Substitutions in a nanobody directed at dihydroneopterin aldolase

The target is 7,8-dihydroneopterin aldolase from Gammaproteobacteria: MQDIVFIEGLHTKAVIGVYEWEKVIWQELVFDIEMEHDNRVPAANDDIHKTLDYEAISNAIKGFCKEHQFELIETLAERLCALLIDRFGLTTITMTLRKPGAVPSARAVGVKIRRSA

The starting binder is a nanobody (VHH) of 124 residues: QVQLQESGGGLVQPGGSLRLSCAASGFTFSDNVMSWVRQAPGEGREWVSGISGDGRHTDYADSVKGRFTIARDNVKNTLYLLMDSLKSDDTAVYYCAKVNRERYDGGTSFKVSWGQGTQVTVSS

Modelled complex:
């Protein structure tokens, strides 16, 4: 079992939704991400090249949300998990993607998915 | 290639009217939903109005309901926004927009085509 490393509450803007008005505006999305990675080797050697680069992962999410537009948050979450597994060599990622304000009486709606290499 | 060209903007006094036009080419205009979107200085984009391909369904942002009318001419491939009772808060660059759906697998991805925009300025 590998240790879990995480990014919590990552805010980014995306163009997303099934309604036509959503397709032309930027909406805020919030990500929580849990990843399996072996932290023991980087910590034992203090070797940044063998640990997860949290800034690079965060920037990959922001960049993907900027460059790609989907109707469904499920599609975005699926594509992001696949991208992150492939680009960063993750064994497992759990992603919670929240879309605040999509239902006025709810704090957010969202999806939580788990994917493995 | 999708091309959108807005026109009809200008300077107008509060209470005045303008008609914006968007000439469209490079796609089957009558098959596509079209939208008007505006952006005021220092602000994000605001969707203003949308119209179905056949023109039978229209919708408006609350901020413009009762003052603006969206229309289309599918013979001339032109989208219109008739703006009445203009207020200073309506000052913005106005864009027409077309959603391009990428349905290669029945999927949900899309891209948006924009015109260059036309400036509307409402000031006394």
């Amino acid at each position: 079992m590998q240790d879990i490393v995480f990014i919590e509450g990552l805010h980014t803007k995306a163009v997303i939704g099934v309604y036509e008005w959503e397709k032309v505006i930027w909406q805020e999305l919030v990500f929580d991400i849990e990843m399996e990675h072996d932290n023991r080797v980087p910590a034992a050697n203090d070797d940044i090249h063998k640990t997860l680069d949290y800034e690079a992962i965060s920037n990959a999410i922001k960049g993907f949300c900027k460059e790609h537009q989907f109707e469904l948050i499920e599609t975005l979450a699926e594509r992001l998990c696949a991208l992150l597994i492939d680009r960063f060599g993750l064994t497992t990622i759990t992603m919670t993607l929240r879309k605040p304000g999509a239902v006025p009486s709810a704090r957010a709606v969202g999806v939580k998915i788990r994917r493995s290499a | 290639q999708v091309q959108l060209q807005e026109s009809g903007g200008g300077l107008v006094q509060p209470g005045g009217s303008l008609r914006l036009s968007c000439a469209a080419s490079g796609f089957t205009f009558s098959d596509n939903v079209m939208s008007w979107v505006r952006q005021a200085p220092g602000e994000g984009r605001e969707w203003v109005s949308g119209i179905s391909g056949d023109g039978r369904h229209t919708d408006y942002a609350d901020s413009v309901k009762g003052r603006f009318t969206i229309a289309r001419d599918n013979v001339k491939n032109t989208l219109y926004l008739l703006m009445d009772s203009l207020k200073s808060d309506d000052t913005a660059v106005y864009y027409c927009a077309k959603v391009n759906r990428e349905r290669y697998d029945g999927g949900t991805s899309f891209k948006v085509s924009w015109g260059q925009g036309t400036q509307v300025t409402v000031s006394s």

Residues are numbered sequentially along each chain, without an antibody numbering scheme. Every structure and binding outcome here is computed, and none is measured.

The site combines helices and loops, mainly from target residues Val15 to Trp26 and Phe64 to Arg79. The binder's framework residues Val37, Trp47 and Trp114 gather around target Val24, while Val33 in CDR1 meets target Glu20. In CDR3, Arg101 forms salt bridges with target Glu20 and Glu71, and Phe110 lies against target Val15, Lys23, Gln69, Phe70 and Glu71. Each trial modifies the current lead, the best design so far, and is compared with it.

Trial 1 tests Val99Trp/Asp105Gln/Phe110Gln, and this variant is predicted to associate with the target far less readily than the starting design. Before these CDR3 changes, Val99 rests on target Lys23, Asp105 grazes target Arg79, and Phe110 spans both segments of the site. The variant cannot be placed reliably, so its contacts are unknown. Losing the phenyl ring or crowding position 99 could each be responsible.

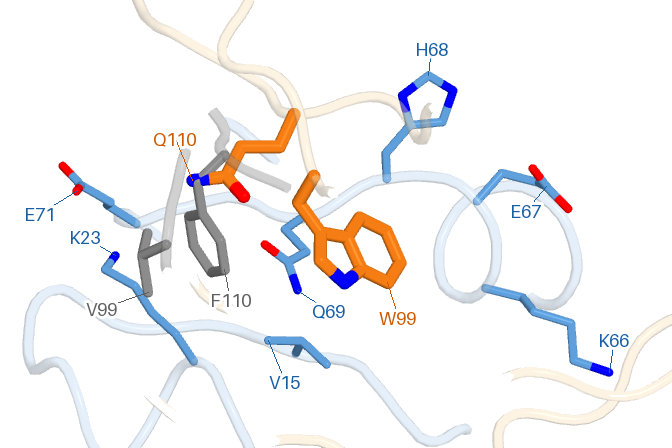
Phe110Gln and Val99Trp near target Val15, Lys23, Gln69 and Glu71, with old side chains in gray, new ones in orange and target residues in blue. Here and below, any dashes link polar atoms that lie close in one sampled model; the text follows the consensus of the predictions, so the two can differ.

In trial 2, Val33Tyr/Gly106Leu is predicted to make the nanobody a more potent binder. Tyr33 lies against target Glu20 as valine did, and its broad ring may cover more of the glutamate side chain. CDR3 position 106 has no consistent target contact before or after. Neither substitution can be credited alone, and both are carried into the new lead.

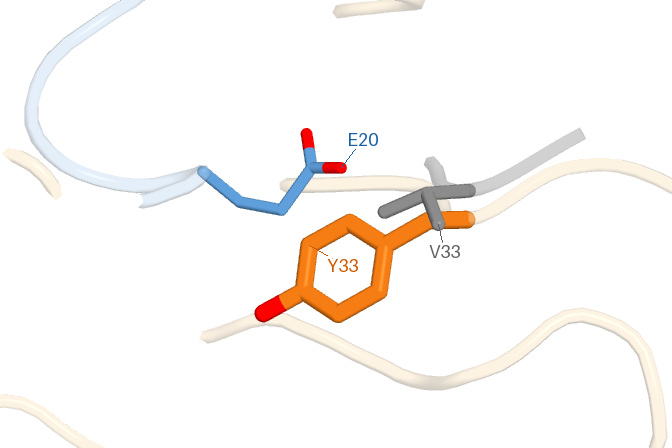
Val33Tyr in the binder, beside target Glu20.

When Tyr33Ile is applied in trial 3, binding is expected to weaken. Isoleucine still touches target Glu20, so simply reaching that residue is not enough. This single substitution isolates a preference for tyrosine, perhaps because a flat ring with a polar hydroxyl suits a charged neighbor better than a branched hydrocarbon does. Tyr33 stays.

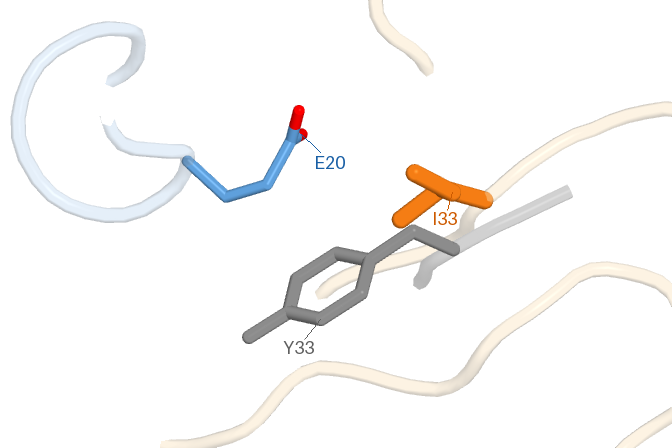
Tyr33Ile in the binder, beside target Glu20.

Trial 4 introduces Arg101Asn/Thr108Lys/Ser109Met, giving a variant modelled to bind less readily than the current lead. Lys108 keeps the main-chain hydrogen bond to target Glu71, and Met109 rests on target Phe70 as serine did. The short, neutral Asn101, however, gives up the salt bridges to target Glu20 and Glu71 and only brushes target Lys23. That loss is the likeliest cost, and the lead is unchanged.

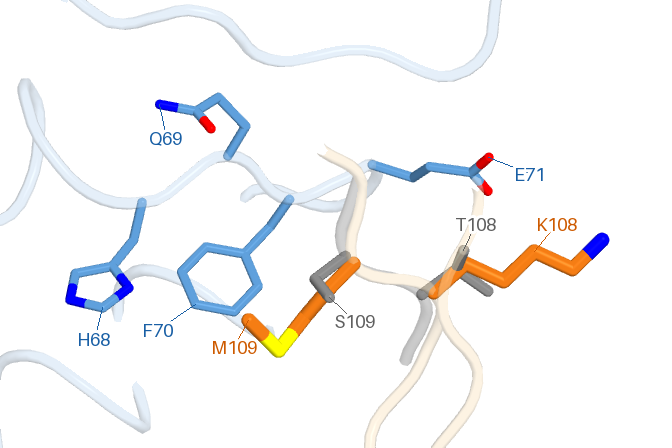
Thr108Lys and Ser109Met alongside target His68, Gln69, Phe70 and Glu71.

In trial 5, Tyr104Gly raises the binder's predicted potency. Neither residue at this CDR3 position holds a steady contact with the target, so direct contacts do not explain the gain. Glycine allows backbone angles that other residues resist, which may let neighboring parts of the loop settle onto the target. Gly104 joins Tyr33 and Leu106 in the current lead.

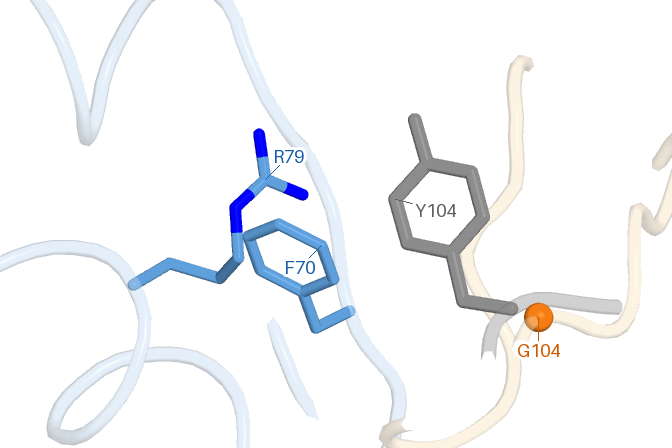
Tyr104Gly, shown with target Phe70 and Arg79.

With Thr58Ala/Asp105Ala in trial 6, the modelled hold on the target loosens. Neither position, in CDR2 and CDR3 respectively, consistently touches the target before or after, but contacts disappear elsewhere. Binder Leu106, which by now leans on target Glu78 and makes a backbone hydrogen bond to target Thr75, loses these interactions. Binder Thr108 also loses its main-chain bond to target Glu71. This suggests a shifted loop, and the variant is dropped.

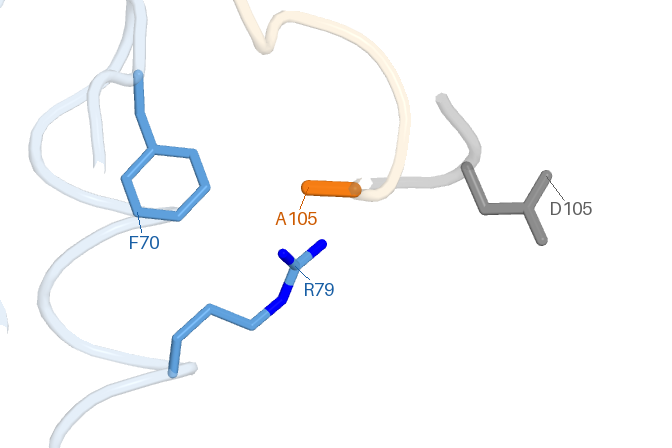
Asp105Ala with target Phe70 and Arg79, the previous binder superimposed on the new pose.

Trial 7 tests Tyr33Leu/Arg101Lys, which is computed to associate less readily than the current lead. Leu33 still meets target Glu20, and Lys101 keeps the salt bridges to target Glu20 and Glu71, near the like charge of target Lys23. The unchanged contacts offer no explanation. Losing tyrosine would fit trial 3, though lysine may also be an imperfect stand-in for arginine. Neither is kept.

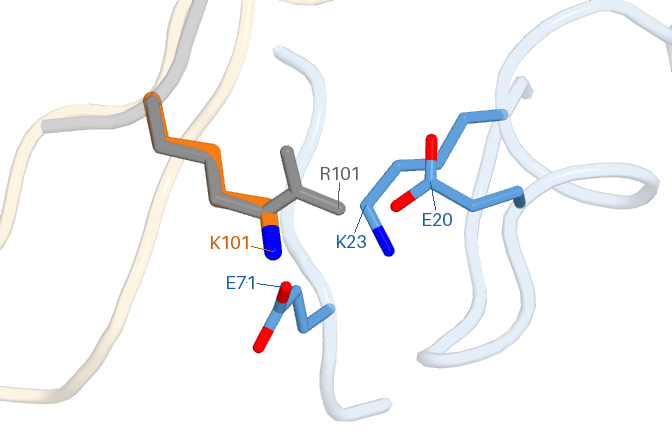
Arg101Lys among target Glu20, Lys23 and Glu71.

In trial 8, Tyr33Asn/Thr108Ser/Phe110Met renders the binder far less potent in the prediction. It removes the ring that covers target Glu20, trims a side chain lying on target Glu71, and replaces the ring between target Val15 and Phe70. No dependable bound arrangement emerges. Methionine is hydrophobic but flexible, and may fill the space poorly compared with a rigid phenyl group. The lead stands.

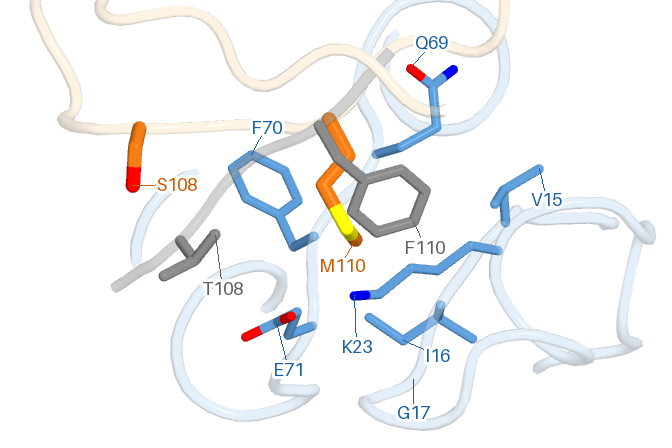
Phe110Met and Thr108Ser near target Val15, Lys23, Phe70 and Glu71.

When Gly107Leu/Phe110Asp is applied in trial 9, binding is expected to weaken sharply. In the lead, Gly107 just reaches target Thr75, while Phe110 combines broad packing with a main-chain hydrogen bond to target Gln69. The variant's position is uncertain. Aspartate would bring a negative charge close to target Val15 and Glu71, and leucine could restrict the loop. Both are discarded.

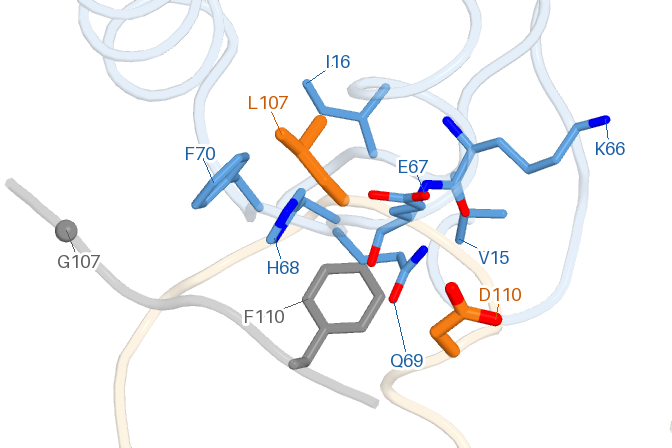
Phe110Asp and Gly107Leu, overlaid on the earlier design's pose, with target Val15, Ile16, Gln69 and Phe70.

Trial 10 makes Tyr33Asn/Ser109Lys/Phe110Ile, a variant predicted to engage the target far less readily than the current lead. The original residues touch target Glu20, Phe70 and the patch around Val15, but their replacements cannot be located with confidence. Isoleucine preserves the oily character of position 110, so shape may matter there too, although the accompanying substitutions cloud that reading. None is retained.

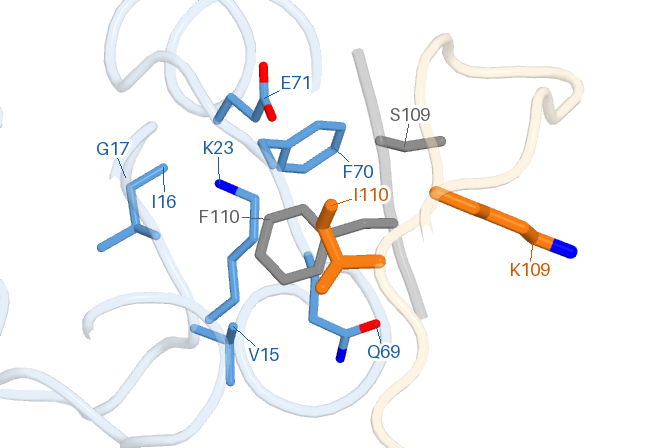
Phe110Ile and Ser109Lys near target Val15, Lys23, Gln69 and Phe70.

In trial 11, Tyr33Arg/Glu102Lys/Val112Thr greatly lowers computed binding potency. Arg33 still lies on target Glu20, and CDR3 position 102 remains without a steady contact. Further along CDR3, Thr112 trades valine's packing against target Val24 for a hydrogen bond to the backbone of target Lys23. The new bond may not repay the loss of nonpolar contact and of tyrosine, and the added positive charge could also contribute. The lead is kept.

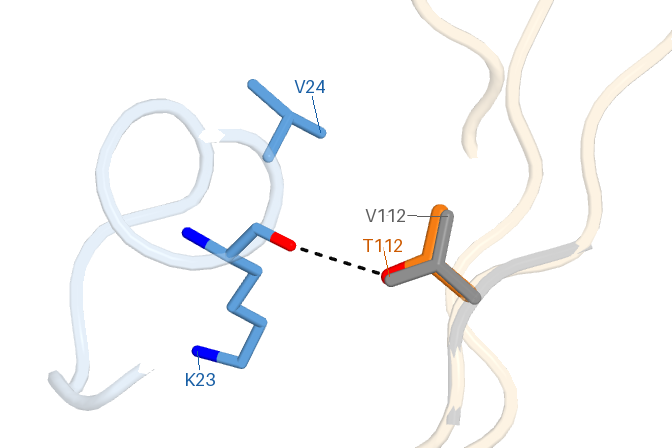
Val112Thr beside target Lys23 and Val24.

With Ala97Gly/Thr108Leu/Phe110Leu in trial 12, the predicted interaction becomes much weaker. Beforehand, Ala97 at the base of CDR3 skims target Val24, and Thr108 and Phe110 both rest on target Glu71. Afterward, the model finds no convincing placement. Leucine may not reproduce the flat face of Phe110, but the other changes could also unsettle the loop. The variant is set aside.

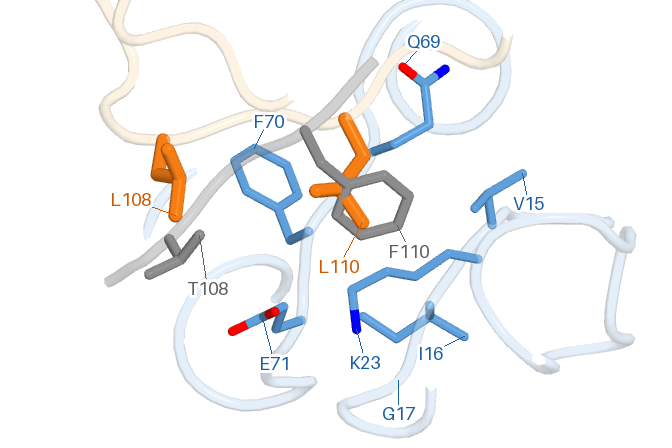
Phe110Leu and Thr108Leu near target Val15, Lys23, Phe70 and Glu71.

Trial 13 tests Arg56Ser, and the variant is expected to associate less readily than the current lead. This CDR2 position has no stable target contact with either side chain, so the contacts leave the result unexplained. An effect on loop shape or longer-range electrostatics is possible. Arg56 remains.

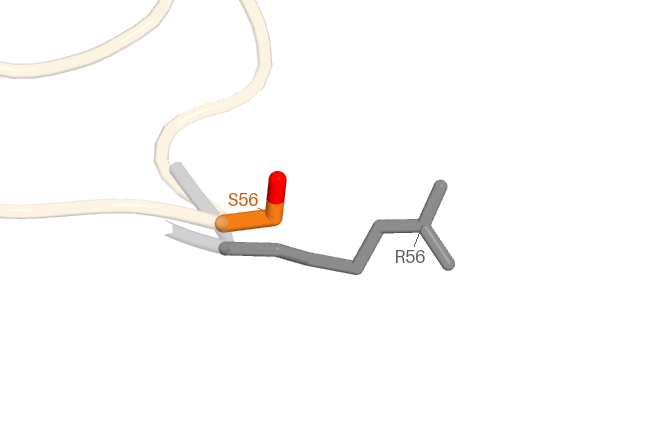
Arg56Ser in the binder, with no target residue near enough to draw.

In trial 14, Tyr33Arg/Arg101Asn/Phe110Tyr is predicted to leave the binder far less potent. The lead's Tyr33 and Arg101 both engage target Glu20, so that region changes together with the Phe110 patch, and no trustworthy pose results. Tyrosine keeps a ring at position 110 but adds a hydroxyl that may be hard to accommodate. Its effect cannot be separated from the others, and all are rejected.

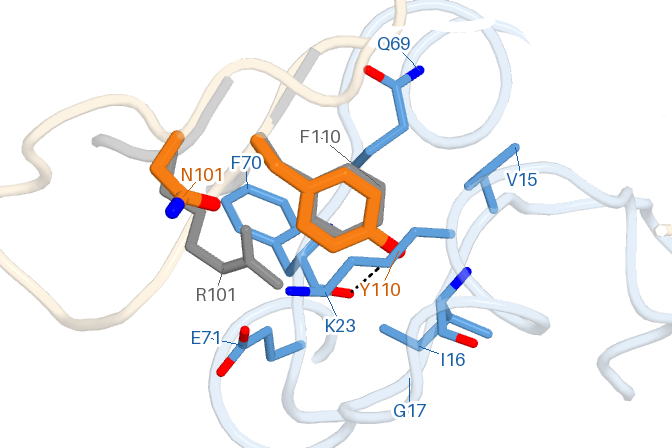
Phe110Tyr and Arg101Asn with target Val15, Lys23, Gln69 and Glu71.

When Arg101Asn/Thr108His is applied in trial 15, modelled binding weakens. His108 preserves the main-chain hydrogen bond to target Glu71 but lacks threonine's packing against it. Asn101 only grazes target Lys23 and Glu71, in place of arginine's salt bridges. As in trial 4, lost charge pairing is a plausible cause, and the lead carries on unchanged.

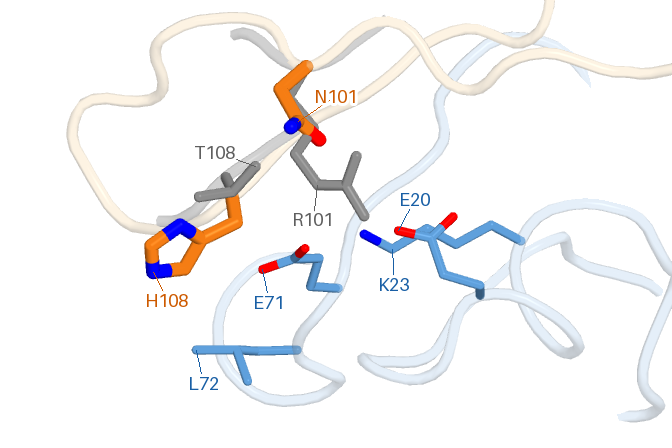
Thr108His and Arg101Asn among target Glu20, Lys23, Glu71 and Leu72.

Trial 16 introduces Arg101Asn/Lys111Gln/Val112Met, which is computed to bind far less readily than the current lead. Besides the Arg101 salt bridges, the lead has Lys111 hydrogen bonded to target Gln69 and the backbone of target Glu67, and Val112 against target Val24. The variant's contacts cannot be assigned reliably. Disturbing these separate CDR3 footholds together may compound the cost, and nothing is carried forward.

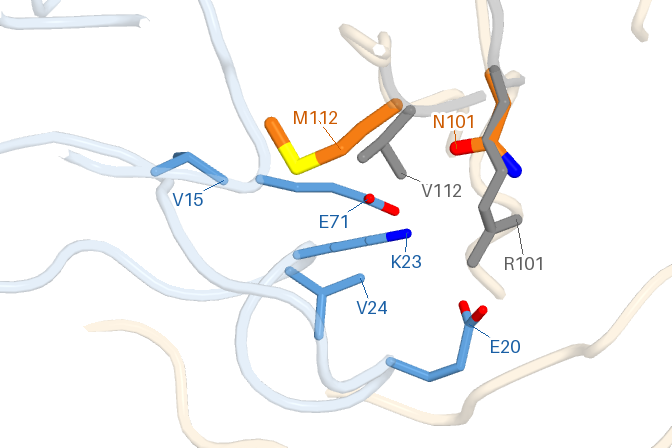
Val112Met and Arg101Asn with target Glu20, Lys23, Val24 and Glu71.

In trial 17, Glu102Lys/Asp105Ala/Thr108Asn is predicted to make the binder more potent. Positions 102 and 105 have no steady contact before or after, and Asn108 lets go of target Glu71 and merely brushes target Phe70. Meanwhile, binder Leu106 leaves target Thr75 and Glu78 to settle against target Phe64, His68 and Phe70. These aromatic side chains are natural partners for leucine, which may explain the gain. Glu102Lys and Asp105Ala each appeared earlier in a losing combination, so context seems to matter. All three substitutions enter the lead, with no single one earning the credit.

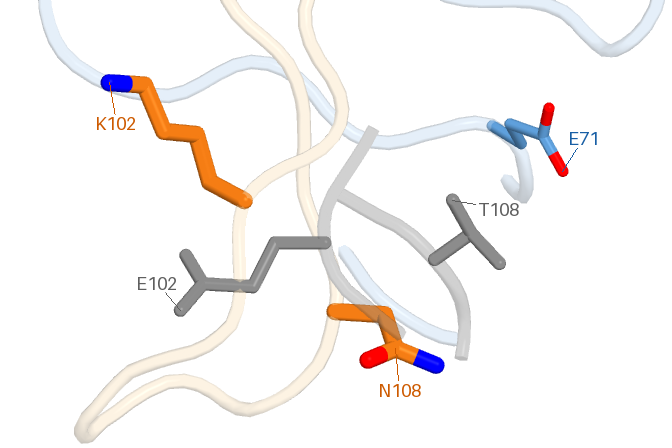
Thr108Asn and Glu102Lys, shown with target Glu71.

With Tyr33Arg/Val99Gln in trial 18, the hold on the target is expected to weaken greatly. In the lead, Tyr33 rests on target Glu20 and Val99 on target Lys23, whereas the variant has no well-defined placement. Flexible polar side chains may be poor replacements for residues that cover the hydrocarbon stems of glutamate and lysine. Neither substitution is adopted.

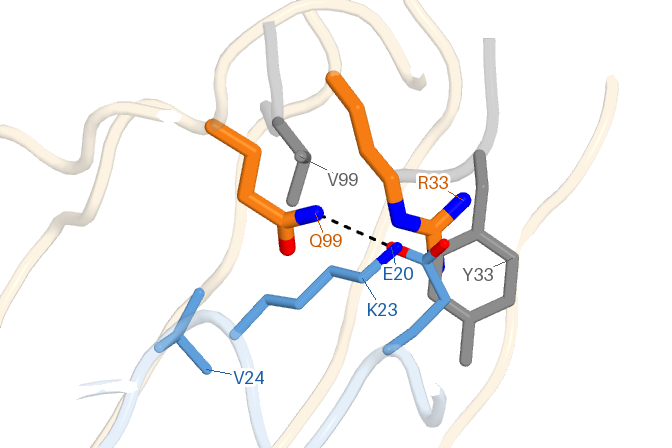
Val99Gln and Tyr33Arg near target Glu20, Lys23 and Val24.

The best design overall is the lead from trial 17, carrying Val33Tyr/Glu102Lys/Tyr104Gly/Asp105Ala/Gly106Leu/Thr108Asn. It is predicted to bind far better than the starting nanobody, and its interface is modelled with confidence.

Its sequence is: QVQLQESGGGLVQPGGSLRLSCAASGFTFSDNYMSWVRQAPGEGREWVSGISGDGRHTDYADSVKGRFTIARDNVKNTLYLLMDSLKSDDTAVYYCAKVNRKRGALGNSFKVSWGQGTQVTVSS

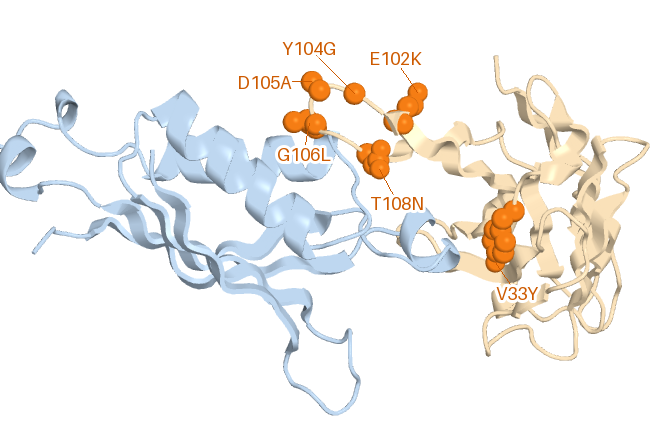
The whole final complex, with the target in pale blue, the binder in pale orange and side chains that differ from the start as orange spheres.

The predictions favor a binder centered on Phe110, with its ring against target Val15, Lys23 and Phe70 and its backbone bonded to target Gln69. Every variant replacing it fares far worse, although each also carries other substitutions. Around it, they favor nonpolar packing: binder Val37, Trp47, Val112 and Trp114 on target Val24, binder Val99 on target Lys23, and binder Leu106 on target Phe64, His68, Phe70 and Arg79. For the polar parts of the site, they favor tyrosine at position 33 against target Glu20, arginine at 101 paired with target Glu71, and lysine at 111 hydrogen bonded to target Glu67 and Gln69.

Away from direct contact, the predictions prefer glycine to tyrosine at binder position 104 and arginine to serine at 56, and they tolerate losing the main-chain bond at 108 in a design where Leu106 reaches the aromatic patch. They argue against combinations that replace Phe110 or Tyr33, remove the charge at 101, or put larger or more polar side chains at 99 and 112.